# Side-chain swaps in a minibinder for a Shewanella DUF2057 protein

The target was a DUF2057 family protein from Shewanella.

Target sequence: MKAQHIVLYSILLLMASQVQGASLSVGDNLKIESINGQRVNAQEVELKEGIHMVALKFSDFYVINAEDSGWVRSEPLFTRVQIEQGEAVMLQTHPLHSEEEAQEFLEDPVVNLVSNKRADGRQMLMNQSQIVTHLLQGK

Starting minibinder: QNIIEEIKKQILEFYQNYMKKIEELEERKEEIEEEEEEDDEEIEKLEEEIEILKKQMNQEFVKLLQILFDLEDLQ

The two are predicted to dock like this:
């Protein structure tokens, strides 16, 4: 029993280490709503290398005072993320400590891109109306 | 190239059509809210209709945008 399980477990570990996929994850105040047009609603997905269209949703809860609090939620926010083979990418906001800071973030949403293979960067997001405006300007 | 421009035009028309419908419902809701005896049930019904339209628009927008990107990547 023990020897058979050890061999099976070792084979599974070897197969996992030989298959390296890329992944995308997001911070706690974000959710991955879709990838390449397919709904996923997840905090982390495995992806192949390449460029992916990612739709995110922002959602966080803020206390305004002892008797008033509320959620700040966004419409879908879109970006195209280039992911390299075997890369793990995380998208996250800077710290947001109040409803006012969250609203300011949503007016021009830029997230941090953290990677295990390349230097950290910034990733711009656009909502639907910003994308439509961009398309009308010949893009 | 012509196909890509046609899809962009369809995305624009689709978005504008949905936004027009949503705007009309928002205006109707505002008119009811200005009445001295507000009809809260009608307001809630309009808010539900607006949310449904926004969800439908978002779902279709994602599909159309993906089609556009797929076509652009083939060029």
């Amino acid at each position: 029993m023990k020897a058979q399980h050890i061999v099976l477990y070792s084979i599974l570990l070897l197969m996992a280490s030989q298959v390296q996929g890329a992944s995308l994850s997001v911070g706690d105040n974000l959710k991955i709503e879709s990838i390449n047009g397919q709904r996923v609603n997840a905090q982390e997905v495995e992806l192949k290398e390449g460029i992916h269209m990612v739709a995110l949703k922002f959602s966080d809860f803020y206390v305004i005072n002892a008797e008033d609090s509320g959620w700040v939620r966004s419409e879908p926010l879109f970006t195209r993320v280039q992911i390299e083979q075997g890369e793990a990418v995380m998208l996250q906001t800077h710290p947001l400590h109040s409803e006012e800071e969250a609203q300011e973030f949503l007016e021009d949403p830029v997230v941090n891109l953290v990677s295990n293979k390349r230097a950290d960067g910034r990733q711009m997001l656009m909502n639907q109306s910003q994308i439509v405006t961009h398309l009308l300007q010949g893009k | 190239q012509n196909i890509i421009e046609e899809i962009k035009k369809q995305i624009l028309e689709f978005y504008q059509n949905y936004m027009k419908k949503i705007e009309e419902l928002e205006e109707r809701k505002e008119e009811i809210e200005e009445e001295e005896e507000e009809d809260d049930e009608e307001i809630e019904k309009l808010e539900e209709e607006i949310e449904i339209l926004k969800k439908q628009m978002n779902q279709e927008f994602v599909k159309l945008l993906q089609i556009l990107f797929d076509l652009e990547d083939l060029q």

All structures and binding effects here are computational predictions, with no experimental measurements behind them.

## Step 1: Val62→Thr

Against the starting design, our first template, Val62→Thr was computed to be unfavorable. Valine, on the binder's second helix, had rested against the target's Gly37 and Phe78. Threonine has a similar shape but trades a methyl for a hydroxyl. The variant could not be placed reliably, leaving the cause uncertain.

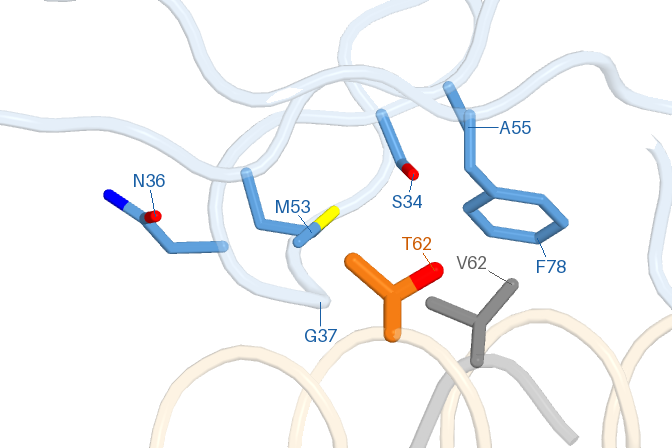
Val62→Thr near the target's Gly37 and Phe78, with the old side chain gray, the new one orange and target residues blue. Each close-up shows one of several predicted models, with close polar atoms joined by dashes; the discussion ignores those that don't recur across predictions.

## Step 2: Ile11→Val

Ile11→Val made a much poorer predicted binder. From the first helix, isoleucine had reached the target's Leu135. Valine is a carbon shorter and may have fallen short, though no dependable binding arrangement emerged to confirm this.

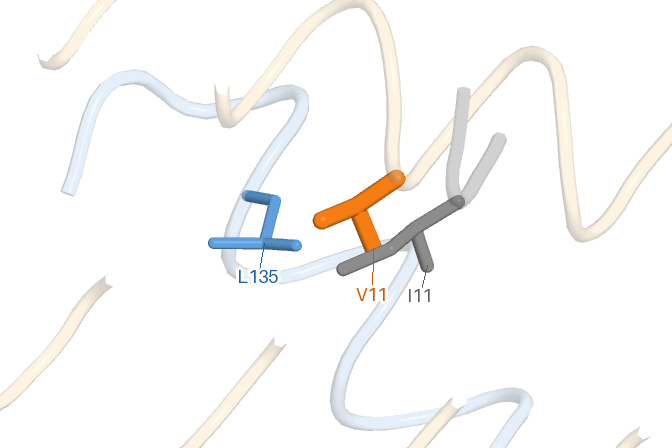
Ile11→Val beside the target's Leu135.

## Step 3: Gln66→Gly

Gln66→Gly was computed to be strongly unfavorable. Glutamine had lain against the target's Asn36 and Met53. Glycine removes the side chain and tends to loosen helices, and either effect could explain why the model found no convincing fit.

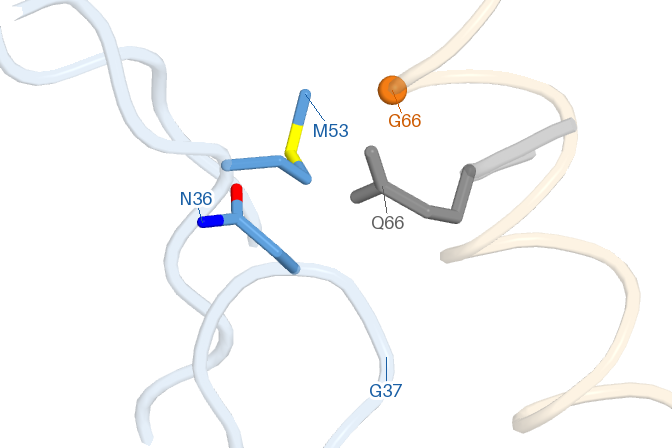
Gln66→Gly near the target's Asn36, Gly37 and Met53.

## Step 4: Tyr15→Ile + Leu68→Glu

With Tyr15→Ile + Leu68→Glu, the design was a far poorer predicted binder. Tyrosine had covered the target's Ser129 and Val132, while leucine met its Leu135. Losing the ring or putting a charge beside a greasy surface could each have hurt, and the variant's position was too uncertain to say more.

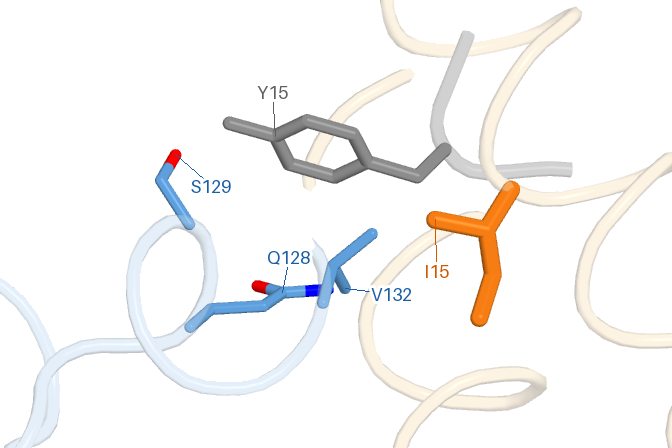
Tyr15→Ile beside the target's Gln128, Ser129 and Val132.

## Step 5: Met57→Arg + Asn58→Leu

Met57→Arg + Asn58→Leu was computed to be favorable and became the template. On the second helix, arginine only grazed the target's Gln128, as methionine had. Leucine kept asparagine's contact with the target's Pro76 and replaced its hydrogen bond to Gln128 with packing. The binder's Tyr15, Phe61 and Leu65 each lost some contact, so the interface does not readily explain the gain.

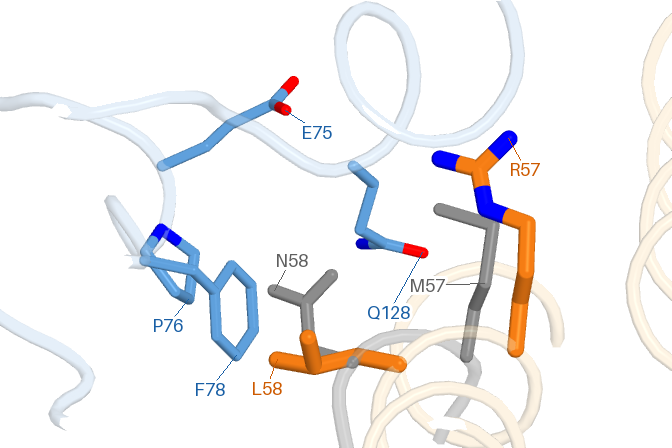
Met57→Arg + Asn58→Leu near the target's Glu75, Pro76, Phe78 and Gln128.

## Step 6: Arg57→Lys + Val62→Phe

Arg57→Lys + Val62→Phe gave a much poorer predicted binder. Lysine, like arginine, just brushed the target's Gln128. Phenylalanine spread beyond the target's Gly37 and Phe78 to Ser34, Asn36, Met53 and Ala55, while the binder's Gln66 lost Met53. The ring may have crowded the site, although lysine's part was not tested separately.

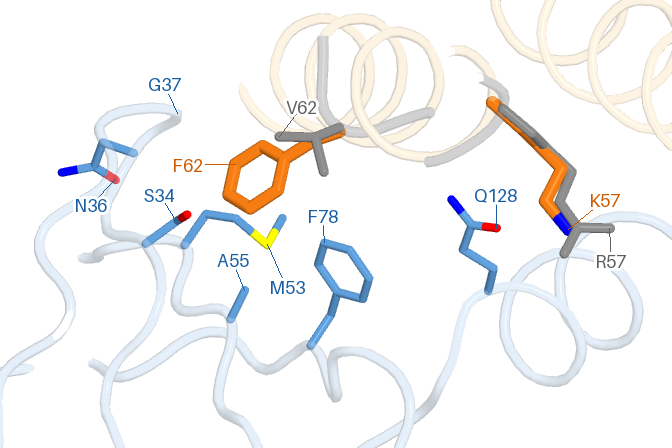
Arg57→Lys + Val62→Phe near the target's Gly37, Met53, Phe78 and Gln128.

## Step 7: Leu58→Ile

Leu58→Ile was computed to be highly unfavorable. Isoleucine still touched the target's Pro76 but lost its Gln128, and new hydrogen bonds from the binder's Arg57 to Gln128 did not compensate. Branching next to the backbone may suit this spot poorly.

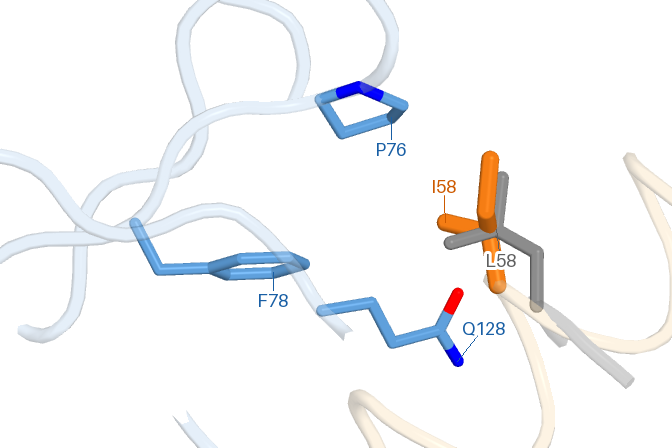
Leu58→Ile beside the target's Pro76, Phe78 and Gln128.

## Step 8: Gln66→Asn

Shortening an amide with Gln66→Asn yielded a poorer predicted binder. Asparagine kept the target's Met53 but lost its Asn36, and the binder's Leu58 slipped off the target's Gln128. On this template, the shorter side chain apparently fitted less well.

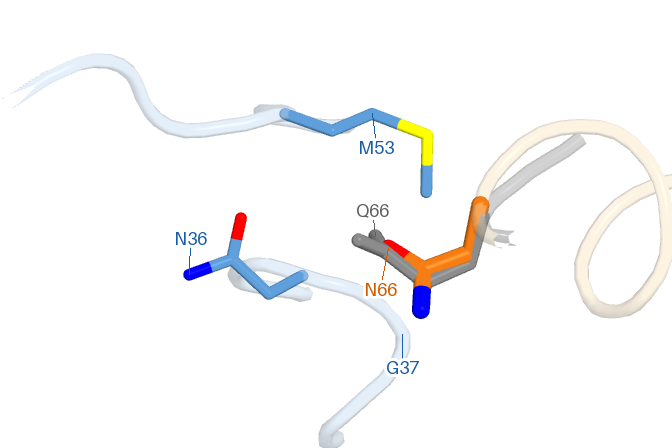
Gln66→Asn near the target's Asn36, Gly37 and Met53.

## Step 9: Val62→Thr

Tried on the template carrying Arg57 and Leu58, Val62→Thr was computed to be roughly neutral and was not kept. Threonine held the target's Gly37 but lost Phe78, which the binder's Leu58 and Leu65 picked up. Given step 1, its effect seemed to depend on its neighbors.

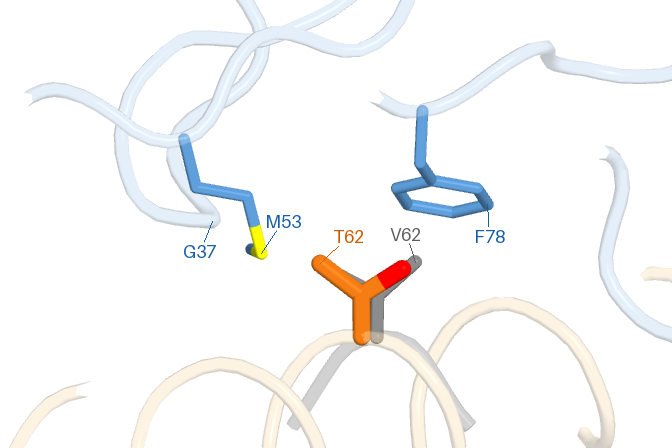
Val62→Thr beside the target's Gly37, Met53 and Phe78.

## Step 10: Leu58→Asp + Val62→Thr

Leu58→Asp + Val62→Thr produced a better predicted binder and the next template. Aspartate stayed against the target's Pro76 and restored a hydrogen bond to its Gln128, while threonine touched both Gly37 and Phe78. The binder's Arg57 now formed a salt bridge with the target's Glu75 and a hydrogen bond to Gln128, and its Leu12 reached the target's Val132.

Since threonine alone had been neutral, the gain probably came from aspartate or from the pairing. A carboxylate is a good hydrogen-bond acceptor for a glutamine amide.

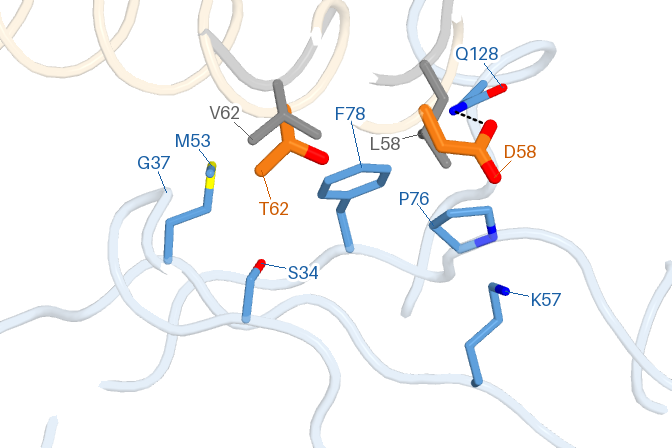
Leu58→Asp + Val62→Thr near the target's Gly37, Pro76, Phe78 and Gln128.

## Step 11: Ile52→Ala + Gln66→Asn

Ile52→Ala + Gln66→Asn left predicted binding about level, so the template stood. Neither residue at binder position 52 had lasting contact with the target. Asparagine kept the target's Asn36 and Met53, added Gly37 and hydrogen-bonded to the Asn36 backbone. That closer fit may be why the loss seen in step 8 did not recur.

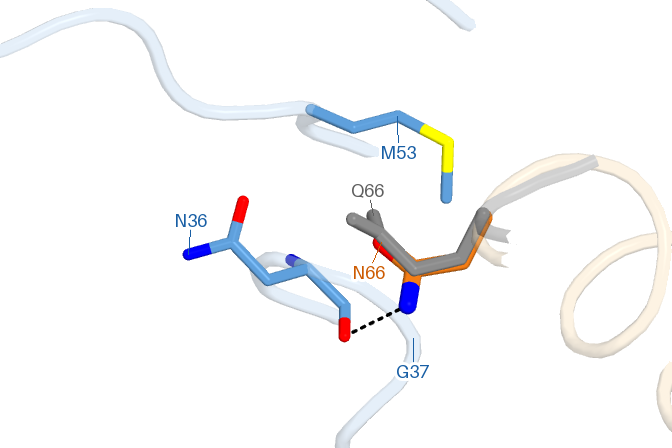
Gln66→Asn beside the target's Asn36, Gly37 and Met53.

## Step 12: Arg57→His + Leu65→Ala

Arg57→His + Leu65→Ala was computed to be very unfavorable. Histidine preserved the hydrogen bond to the target's Gln128 but not the salt bridge to Glu75. Leucine had nestled among the target's Met53, Phe78 and Ile131, whereas alanine only skimmed Met53 and Ile131. Either the lost charge pair or the underfilled hydrophobic patch could have been responsible.

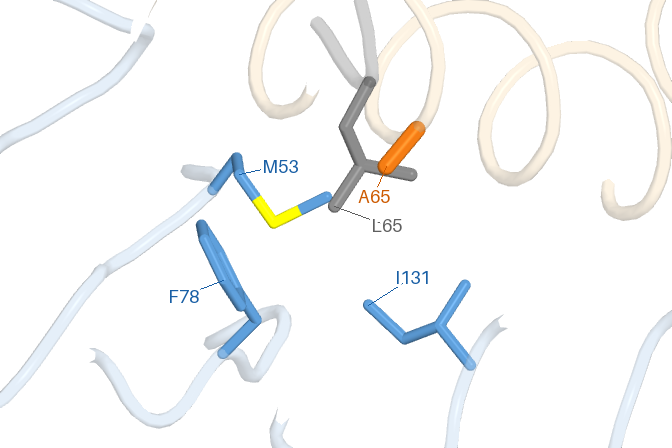
Leu65→Ala facing the target's Met53, Phe78 and Ile131.

## Step 13: Lys8→Thr + Gln66→Met

Lys8→Thr + Gln66→Met resulted in a far poorer predicted binder. Threonine, on the first helix, still met the target's Leu135, and methionine still met its Asn36 and Met53. The binder's Thr62 lost the target's Gly37, but so small a change hardly explains the drop.

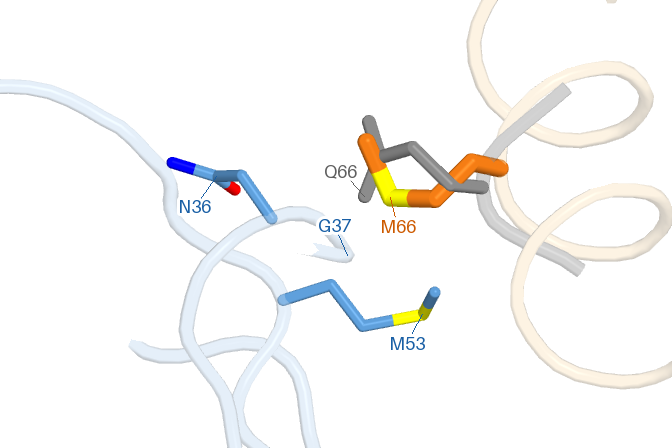
Gln66→Met near the target's Asn36, Gly37 and Met53.

## Step 14: Ile11→Phe + Asp58→Trp

Ile11→Phe + Asp58→Trp was computed to be strongly unfavorable, with no trustworthy placement on the target. Isoleucine had met the target's Leu135, and aspartate its Pro76 and Gln128. Either large ring may have been too bulky for its site.

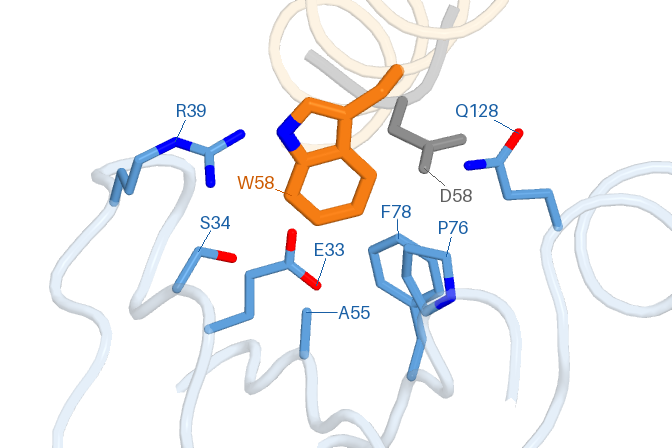
Asp58→Trp near the target's Pro76, Phe78 and Gln128.

## Step 15: Gln66→Asn + Leu68→Tyr

Gln66→Asn + Leu68→Tyr was computed to be about neutral and was set aside. Asparagine again hydrogen-bonded to the backbone of the target's Asn36, while tyrosine settled against its Leu135, which leucine had by now only grazed. The added contact brought no evident benefit.

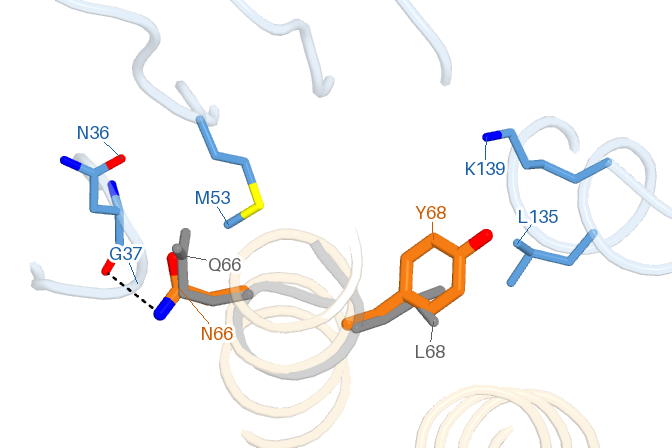
Gln66→Asn + Leu68→Tyr near the target's Asn36, Met53, Leu135 and Lys139.

## Step 16: Leu65→Lys + Gln66→Lys

A much poorer predicted binder came from Leu65→Lys + Gln66→Lys, and its docking was uncertain. Lysine replaced both the leucine among the target's Met53, Phe78 and Ile131 and the glutamine by its Asn36. Burying charge in that greasy patch would likely be costly, though either swap may have contributed.

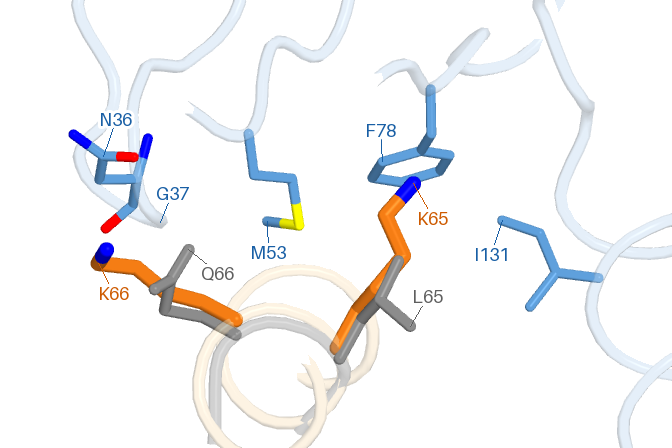
Leu65→Lys + Gln66→Lys, laid onto the earlier design's pose, near the target's Asn36, Met53, Phe78 and Ile131.

## Step 17: Phe61→Ser

Phe61→Ser was computed to be highly unfavorable. The second-helix ring had spanned the target's Phe78, Gln128, Ile131 and Val132, linking a strand and a helix. Small, polar serine probably left that surface uncovered, and no credible binding geometry was found.

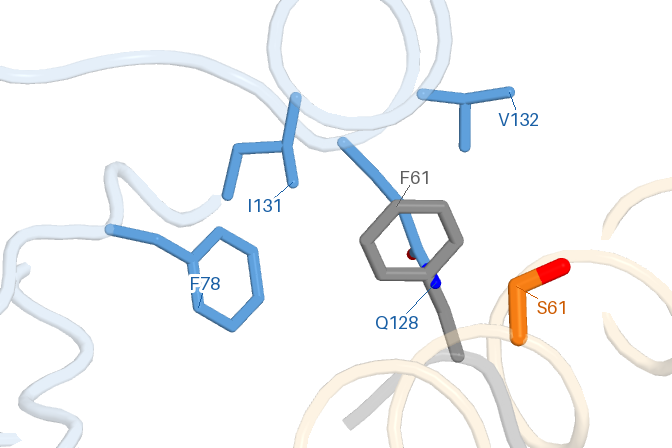
Phe61→Ser facing the target's Phe78, Gln128, Ile131 and Val132.

## Step 18: Gln59→Lys + Phe69→Trp

Gln59→Lys + Phe69→Trp was neither a clearly better nor a clearly poorer predicted binder, and the template stayed. Lysine gave up glutamine's faint touch on the target's Arg39. Tryptophan kept the target's Met53 and Arg80 and extended to Phe78 and Thr79, suggesting room for a larger ring.

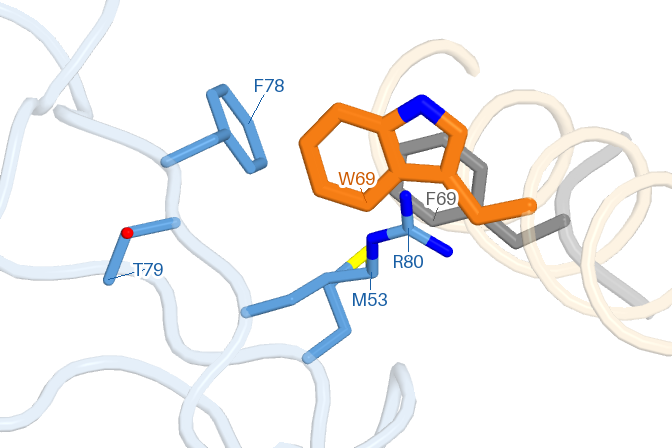
Phe69→Trp against the target's Met53, Phe78, Thr79 and Arg80.

## Step 19: Leu12→Ile

Leu12→Ile was computed to be favorable and was kept. Isoleucine retained the target's Val132 and Leu136 and added Leu135, while the binder's Tyr15 regained the target's Ser129. With size unchanged, the different branching probably matched this hydrophobic helix face more closely.

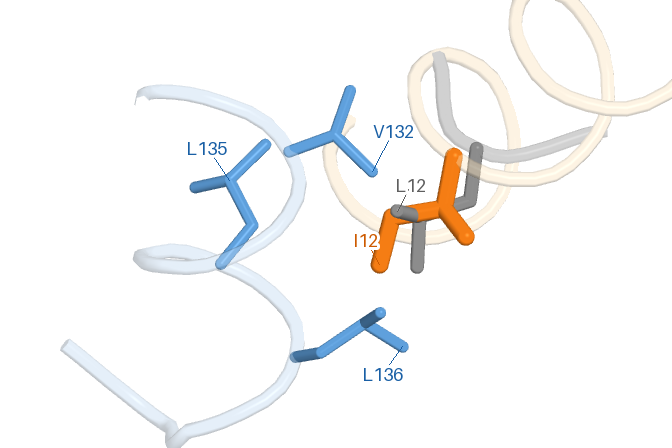
Leu12→Ile against the target's Val132, Leu135 and Leu136.

## What the target wants

The best design carried Leu12→Ile + Met57→Arg + Asn58→Asp + Val62→Thr. It was a far better predicted binder than the start, with a confidently modelled interface.

Final minibinder: QNIIEEIKKQIIEFYQNYMKKIEELEERKEEIEEEEEEDDEEIEKLEEEIEILKKQRDQEFTKLLQILFDLEDLQ

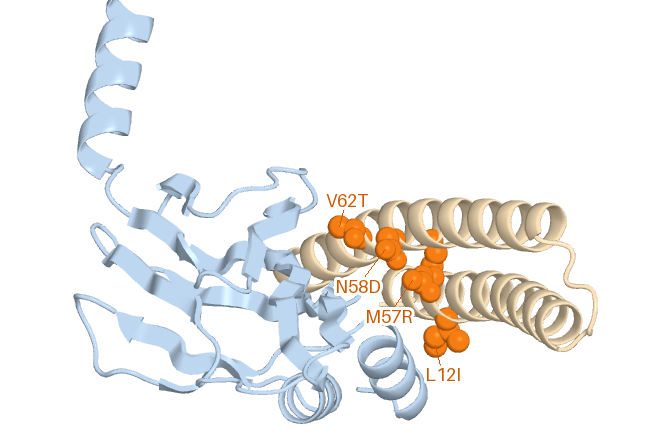
The whole final complex, with the target pale blue, the binder pale orange and side chains differing from the start as orange spheres.

The predictions favor a hydrophobic center. The binder's Phe61 and Leu65 covered the target's Phe78 and Ile131, while its Ile11, Ile12 and Tyr15 lined the target helix bearing Val132, Leu135 and Leu136. Single swaps supported a large nonpolar side chain at binder position 61, isoleucine over valine at 11, and isoleucine over leucine at 12.

Around that center, they favor well-matched polar groups: the binder's Arg57 and Asp58 by the target's Glu75 and Gln128, a compact threonine at 62, and an amide at 66 by the target's Asn36. The binder's Phe69 and Asp73 met the target's Arg80 with a ring and a salt bridge, though Asp73 was never varied.

The predictions argue against serine at binder position 61, glycine at 66 and isoleucine at 58. Less certainly, since these came in pairs, they disfavor shrinking or charging 65 and placing bulky rings at 11, 58 or 62. Extra contact alone did not ensure a better predicted binder.